# A nanobody against a Gemmata DUF4279 protein

The target was a DUF4279 domain-containing protein from Gemmata, possibly a single domain of it. Its site comprised strands bearing nonpolar, polar and charged side chains, together with neighbouring loops and the amino terminus.

Target sequence: MPGCVLRVDGAEFDPDAFLSASGLVTDTIYHRGDRRSARAIHTTSGFTALVCDEDENGFAGQVRSAIQYLHANSAALSHLRSCPGIAAVLDFGCDFPVQEVAGRFYQLPLALLTECTALGIEIELSVYATQ

Starting nanobody: QVQLQESGGGLVQAGGSLRLTCALSERIDDSDALGWFRQPPGKEREFVASLRYFGILTHYTDSVKGRFTISRDNAENTLYLQMNSLKTEDTAVYYCAAIIRLGYPTGSVETYWGQGTQVTVSS

Predicted complex (target, then binder):
Amino acid sequence: MPGCVLRVDGAEFDPDAFLSASGLVTDTIYHRGDRRSARAIHTTSGFTALVCDEDENGFAGQVRSAIQYLHANSAALSHLRSCPGIAAVLDFGCDFPVQEVAGRFYQLPLALLTECTALGIEIELSVYATQ
Amino acid sequence: QVQLQESGGGLVQAGGSLRLTCALSERIDDSDALGWFRQPPGKEREFVASLRYFGILTHYTDSVKGRFTISRDNAENTLYLQMNSLKTEDTAVYYCAAIIRLGYPTGSVETYWGQGTQVTVSS
Repeated sequence: MPGCVLRVDGAEFDPDAFLSASGLVTDTIYHRGDRRSARAIHTTSGFTALVCDEDENGFAGQVRSAIQYLHANSAALSHLRSCPGIAAVLDFGCDFPVQEVAGRFYQLPLALLTECTALGIEIELSVYATQ
Repeated sequence: QVQLQESGGGLVQAGGSLRLTCALSERIDDSDALGWFRQPPGKEREFVASLRYFGILTHYTDSVKGRFTISRDNAENTLYLQMNSLKTEDTAVYYCAAIIRLGYPTGSVETYWGQGTQVTVSS
């Protein structure tokens, strides 16, 4: 399940104000109180943005795309620091072929960690066993 | 515990189309994964397609790329597999799966399976 998504949400977050002020391009936006389904309502407001939709060069390629994304959007994303009560996460999808390898390692380079720390963005590795 | 029920399987001629449906008993988080797997006669269960974030992230096994499309409807809490240009090699029991992340800040991934639906492609 390779690919990288930036997700940002919070119960007190105003995604419309953020997107208007920052100019960040997003793929989805939702609001607290919006209907998720016939019987469920969103408890937070937020957005998601595609960072990398395919992993042609593995996890390292996703990381390079994420660094480029953070650099290209750093001015817009710096507005996150004035948003109270949010969780901002880069979600990296990782496959682990359990039948083919004894293990797999995922290195997080300093360039990624530095950018994420400056912007208040957490890193999540979503590791899925594959066969 | 989420429960899954597949439907839409059947007998179809090669080159034909089917649409599989999976009804989920409860909503899963957008960051969790939904998937389709299949078990051909006499073989192990194998990956077909997966979806995260309402289809922003999709992945397909090579043998079905361009023929199969995974999608979901959150209002109906339903996962779909559109299967076009079917081949006899696509004959299998098809399973939907909810692949749910448990725990914070670290945890496990648990897979919940449907009962399966038979797809048979005749030449």

Numbering runs sequentially along each chain, without an antibody scheme. Every structure, gain, loss and unchanged result described here was computed rather than measured. Each design was compared with its parent, the best design up to that point.

## 1. His59Ile

With His59Ile in CDR2, predicted affinity decreased sharply. Histidine had rested against target Pro2, whereas the variant could not be placed reliably. That small contact hardly explained so large a loss.

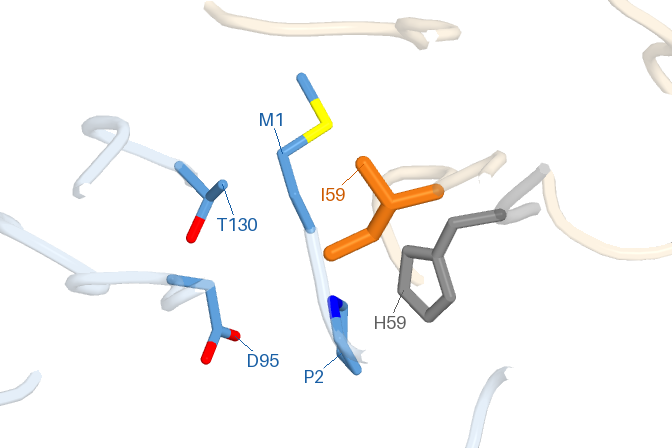
His59Ile near target Met1 and Pro2, with the old side chain gray, the new one orange and target residues blue. Here and below, any dashes link polar atoms that lie close in one sampled model; the discussion ignores those that don't recur across predictions.

## 2. Arg27Trp

Arg27Trp in CDR1 ranked better and became the parent. Arginine had lain against target Arg36, bringing positive charges together. Tryptophan kept that contact and added target Ser37, probably relieving repulsion while offering Arg36 an aromatic face.

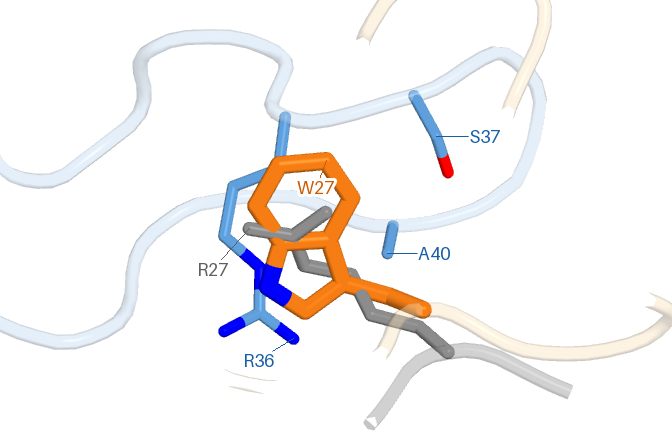
Arg27Trp beside target Arg36, Ser37 and Ala40.

## 3. Ala33Lys and Ile99Met

Ala33Lys in CDR1 and Ile99Met in CDR3 improved the modelled interface, and both were carried forward. Ala33 had touched target Met1; the longer lysine reached target Tyr128, from which residue 99 largely withdrew. Binder Ser50 also lost contact with Met1. Lysine may have suited the aromatic ring, but neither substitution was tested alone.

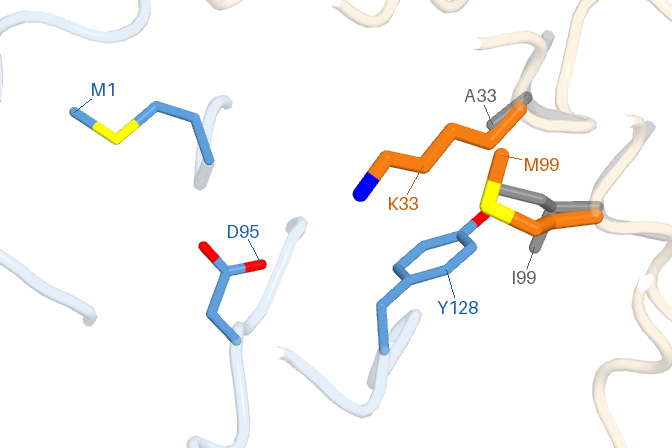
Ala33Lys and Ile99Met with target Met1, Asp95 and Tyr128.

## 4. Tyr53Leu and Ile56Val

The CDR2 pair Tyr53Leu and Ile56Val ranked far worse. Tyrosine had contacted target Val5 and Thr48 and hydrogen-bonded to Arg7 and Asp91; leucine, unable to form such bonds, retained only Thr48. Valine kept target Asp27 but lost Leu50. Binder Arg52 also lost its hydrogen bonds, suggesting that the disturbance spread along the loop.

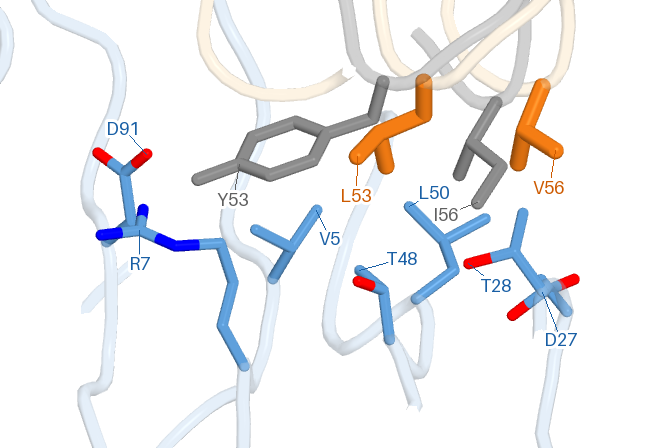
Tyr53Leu and Ile56Val among target Arg7, Asp27, Thr48, Leu50 and Asp91.

## 5. Trp27Arg and Lys33Ile

Combining Trp27Arg and Lys33Ile in CDR1 greatly decreased predicted affinity. Tryptophan had covered target Arg36, Ser37 and Ala40, and lysine had met target Tyr128. No dependable arrangement emerged for the variant. Renewed repulsion from Arg36 may have contributed, although the starting nanobody had tolerated it.

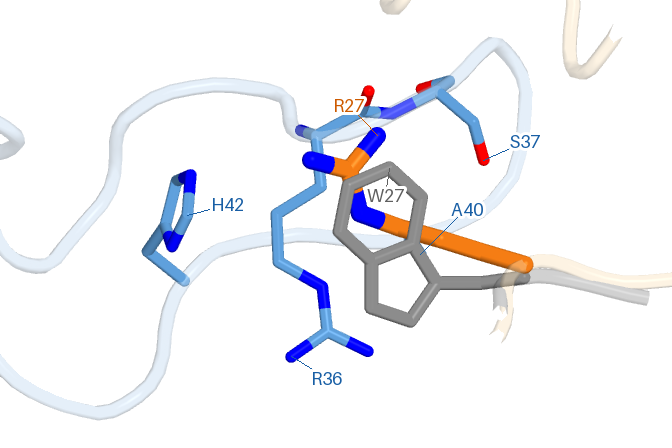
Trp27Arg, overlaid on the parent's pose, near target Arg36, Ser37 and Ala40.

## 6. Tyr53Trp and Leu57Gln

After Tyr53Trp and Leu57Gln in CDR2, the modelled interface deteriorated markedly. Tryptophan touched target Val5 and Arg7 without tyrosine's hydrogen bonds, and binder Arg101 lost its salt bridge to target Asp91. Glutamine gave up Val5 but bonded to the backbone of target Gly3. New salt bridges elsewhere apparently could not compensate.

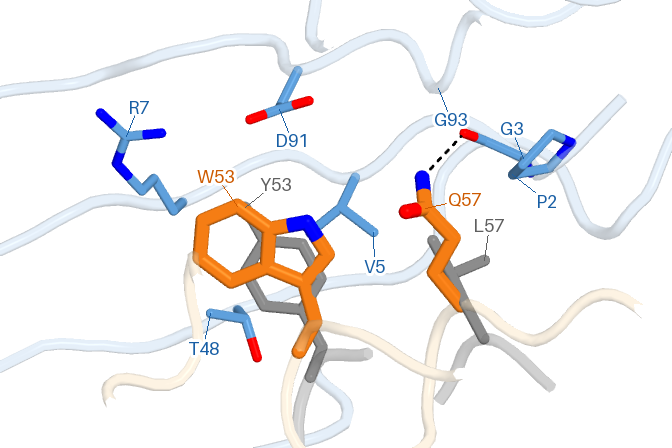
Tyr53Trp and Leu57Gln with target Gly3, Val5, Arg7 and Asp91.

## 7. Asp30Glu

Asp30Glu in CDR1 left predicted affinity essentially unchanged, and the parent was kept. Aspartate had grazed target Thr48, and glutamate merely brushed target Tyr30, consistent with a conservative change at the rim.

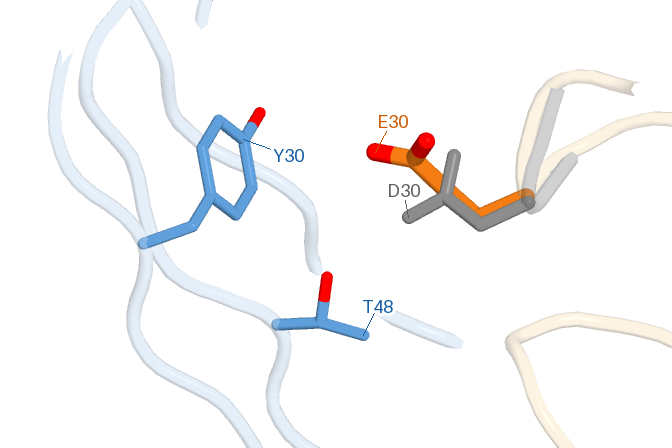
Asp30Glu near target Tyr30 and Thr48.

## 8. Arg52Leu and Arg101Asn

The design carrying Arg52Leu in CDR2 and Arg101Asn in CDR3 ranked far worse. Both arginines had formed salt bridges with target Asp91. Arg101 had also paired with target Glu124, while Arg52 hydrogen-bonded to target Ser126 and Tyr128. The variant found no convincing placement, plausibly because neutral side chains left the acidic patch without partners.

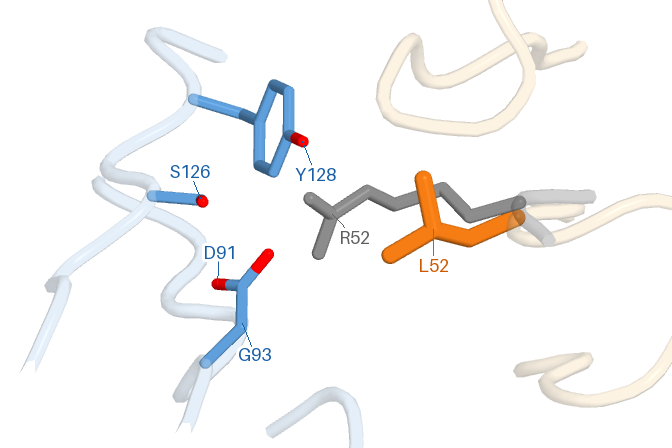
Arg52Leu facing target Asp91, Ser126 and Tyr128.

## 9. Tyr53Asn

Tyr53Asn alone caused a large decrease in predicted affinity. Asparagine still touched target Val5 but lost Thr48 and the hydrogen bonds to Arg7 and Asp91. Although polar, it was probably too short to reach the partners of the tyrosine.

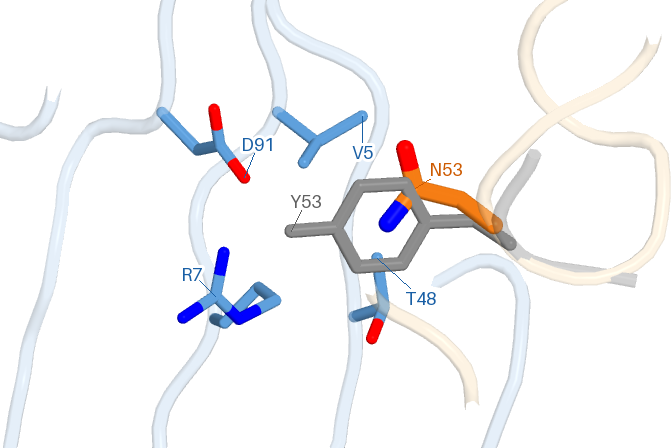
Tyr53Asn among target Val5, Arg7, Thr48 and Asp91.

## 10. Asp30Gly and Tyr53Arg

Together, Asp30Gly and Tyr53Arg ranked far worse, and the geometry of the complex became uncertain. Binder Asp30 had scarcely met the target, whereas Tyr53 had been closely engaged. Arginine may have been repelled by target Arg7, though glycine could also have loosened CDR1.

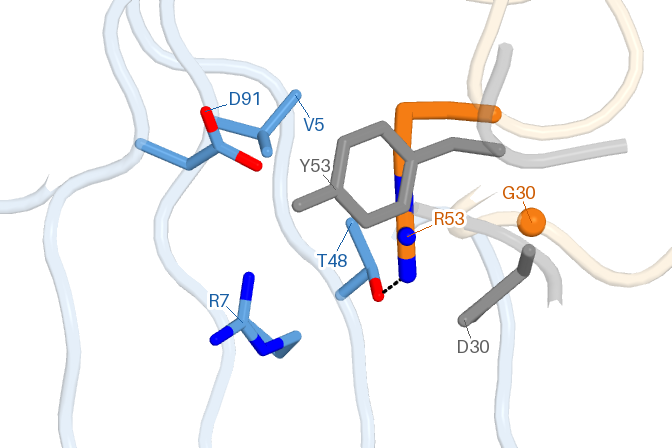
Tyr53Arg and Asp30Gly with target Val5, Arg7, Thr48 and Asp91.

## 11. Asp32Phe, Ile56Phe and Thr58Asn

With Asp32Phe in CDR1 and Ile56Phe and Thr58Asn in CDR2, the modelled interface deteriorated severely. Binder position 32 remained marginal, and 58 made no lasting contact before or after. Phe56 kept target Asp27 but lost Leu50, and binder Arg52 lost its hydrogen bond to target Tyr128. Added bulk may have shifted the loops, but the cause could not be isolated.

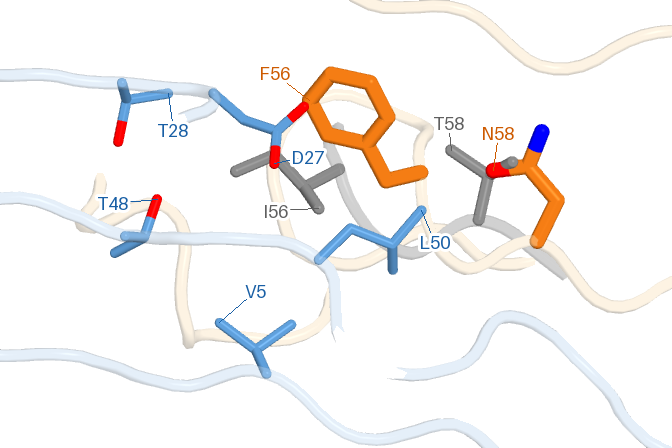
Ile56Phe and Thr58Asn near target Asp27, Thr28 and Leu50.

## 12. Asp32Glu, Arg52Pro and Arg101Gly

Asp32Glu, Arg52Pro and Arg101Gly, spanning all three CDRs, decreased predicted affinity steeply. Asp32 had only skimmed target Tyr128, but the arginines had supplied the salt bridges to target Asp91 and Glu124. Their removal, perhaps compounded by backbone effects of proline and glycine, could explain why no trustworthy complex was obtained.

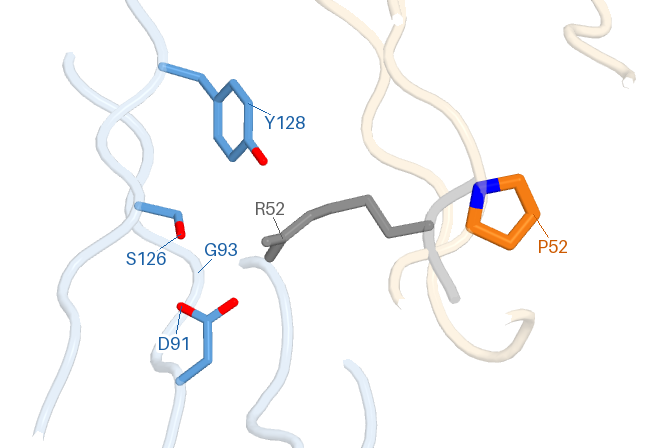
Arg52Pro beside target Asp91, Ser126 and Tyr128.

## 13. Phe54Gly, Ile56Leu and Thr106Ser

Phe54Gly and Ile56Leu in CDR2, with Thr106Ser in CDR3, increased predicted affinity and gave the new parent. Binder positions 54 and 106 had no persistent target contact in either form, and Leu56 retained target Asp27 while losing Leu50. Binder Arg101 gained a hydrogen bond to target Ser126. The benefit may have been indirect, since the substituted residues' own contacts did not explain it.

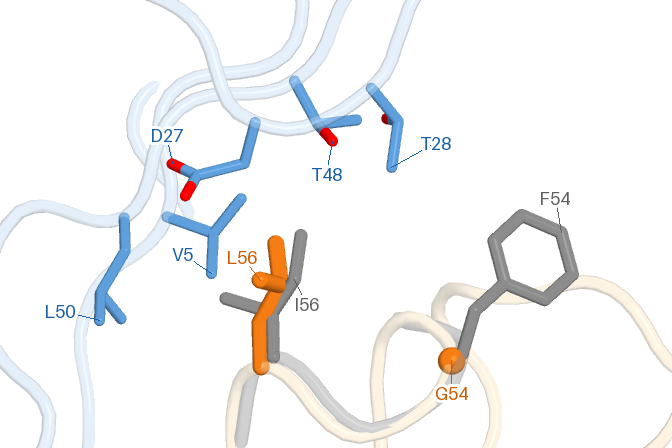
Ile56Leu and Phe54Gly near target Asp27, Thr48 and Leu50.

## 14. Leu57Ala

Leu57Ala in CDR2 ranked worse. Leucine had nestled among target Met1, Gly3, Val5 and Asp53, whereas alanine only just reached Gly3. The lost packing apparently outweighed new salt bridges from binder Asp29 and Lys33 to target Arg36 and Asp95, respectively.

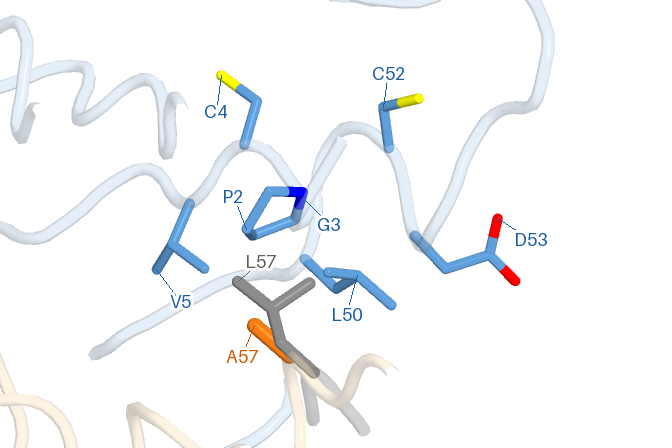
Leu57Ala with target Gly3, Val5 and Asp53.

## 15. Arg52Ser

Under Arg52Ser, the modelled interface deteriorated greatly. Arginine had lain against target Met1 and Tyr128, paired with Asp91 and hydrogen-bonded to Ser126 and Tyr128. Serine maintained none of this, and binder Arg101 lost its own bond to Ser126. Position 52 thus appeared to need arginine's reach and charge even with Arg101 present.

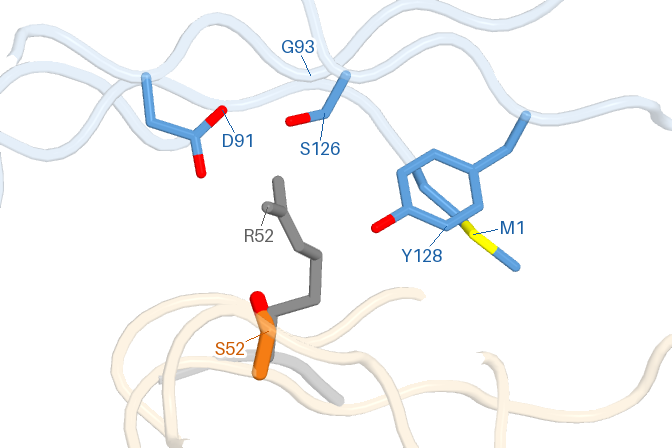
Arg52Ser facing target Met1, Asp91, Ser126 and Tyr128.

## 16. Tyr53Phe and Leu56Asn

Tyr53Phe with Leu56Asn ranked far worse. Phenylalanine stayed against target Val5 and Asp91 but lost the hydrogen bonds to Arg7 and Asp91. Asn56 exchanged packing against target Asp27 for glancing contacts. The result fitted a role for the tyrosine hydroxyl, although either substitution could have contributed.

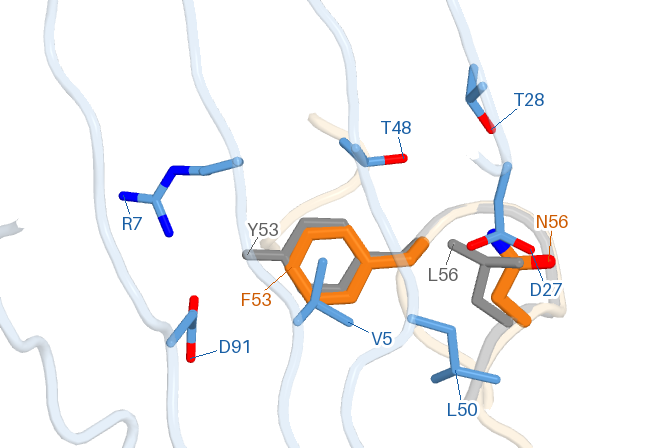
Tyr53Phe and Leu56Asn among target Val5, Arg7, Asp27 and Asp91.

## The resulting nanobody and the target's preferences

Design 13 was the best overall and ranked far better than the start, with a confidently predicted interface. It carried Arg27Trp, Ala33Lys, Phe54Gly, Ile56Leu, Ile99Met and Thr106Ser.

Final sequence: QVQLQESGGGLVQAGGSLRLTCALSEWIDDSDKLGWFRQPPGKEREFVASLRYGGLLTHYTDSVKGRFTISRDNAENTLYLQMNSLKTEDTAVYYCAAMIRLGYPSGSVETYWGQGTQVTVSS

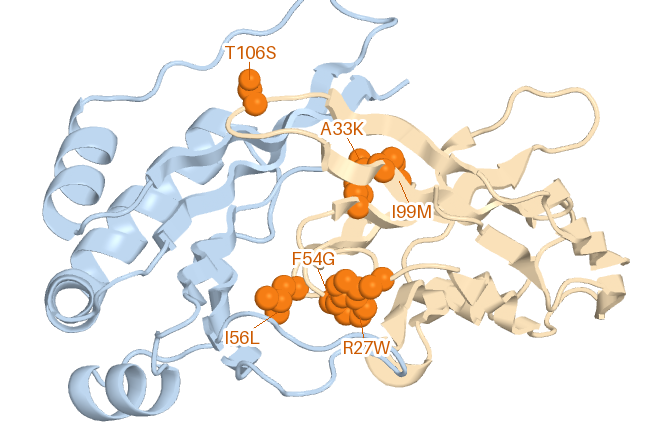
The final complex, with the target pale blue, the binder pale orange and side chains that differ from the start as orange spheres.

The predictions favoured a polar core built around target Asp91. Binder Arg52 supplied a long cationic side chain that also reached target Ser126 and Tyr128. Binder Tyr53 combined ring packing with hydrogen bonds to target Arg7 and Asp91. Every design that replaced either residue ranked far worse, including single substitutions. Binder Arg101 extended this network to target Glu124, although its contribution was never isolated.

Around that core, the models preferred tryptophan to arginine at binder position 27, against target Arg36, and a substantial nonpolar side chain at 57, against target Gly3 and Val5. They also favoured keeping binder His59 over isoleucine, for unclear reasons. Binder Lys33 and Leu56 were supported only in combination with other substitutions. The changes to avoid, on these predictions, were placing like charges together, trimming well-packed side chains and trading the central hydrogen bonds for peripheral salt bridges.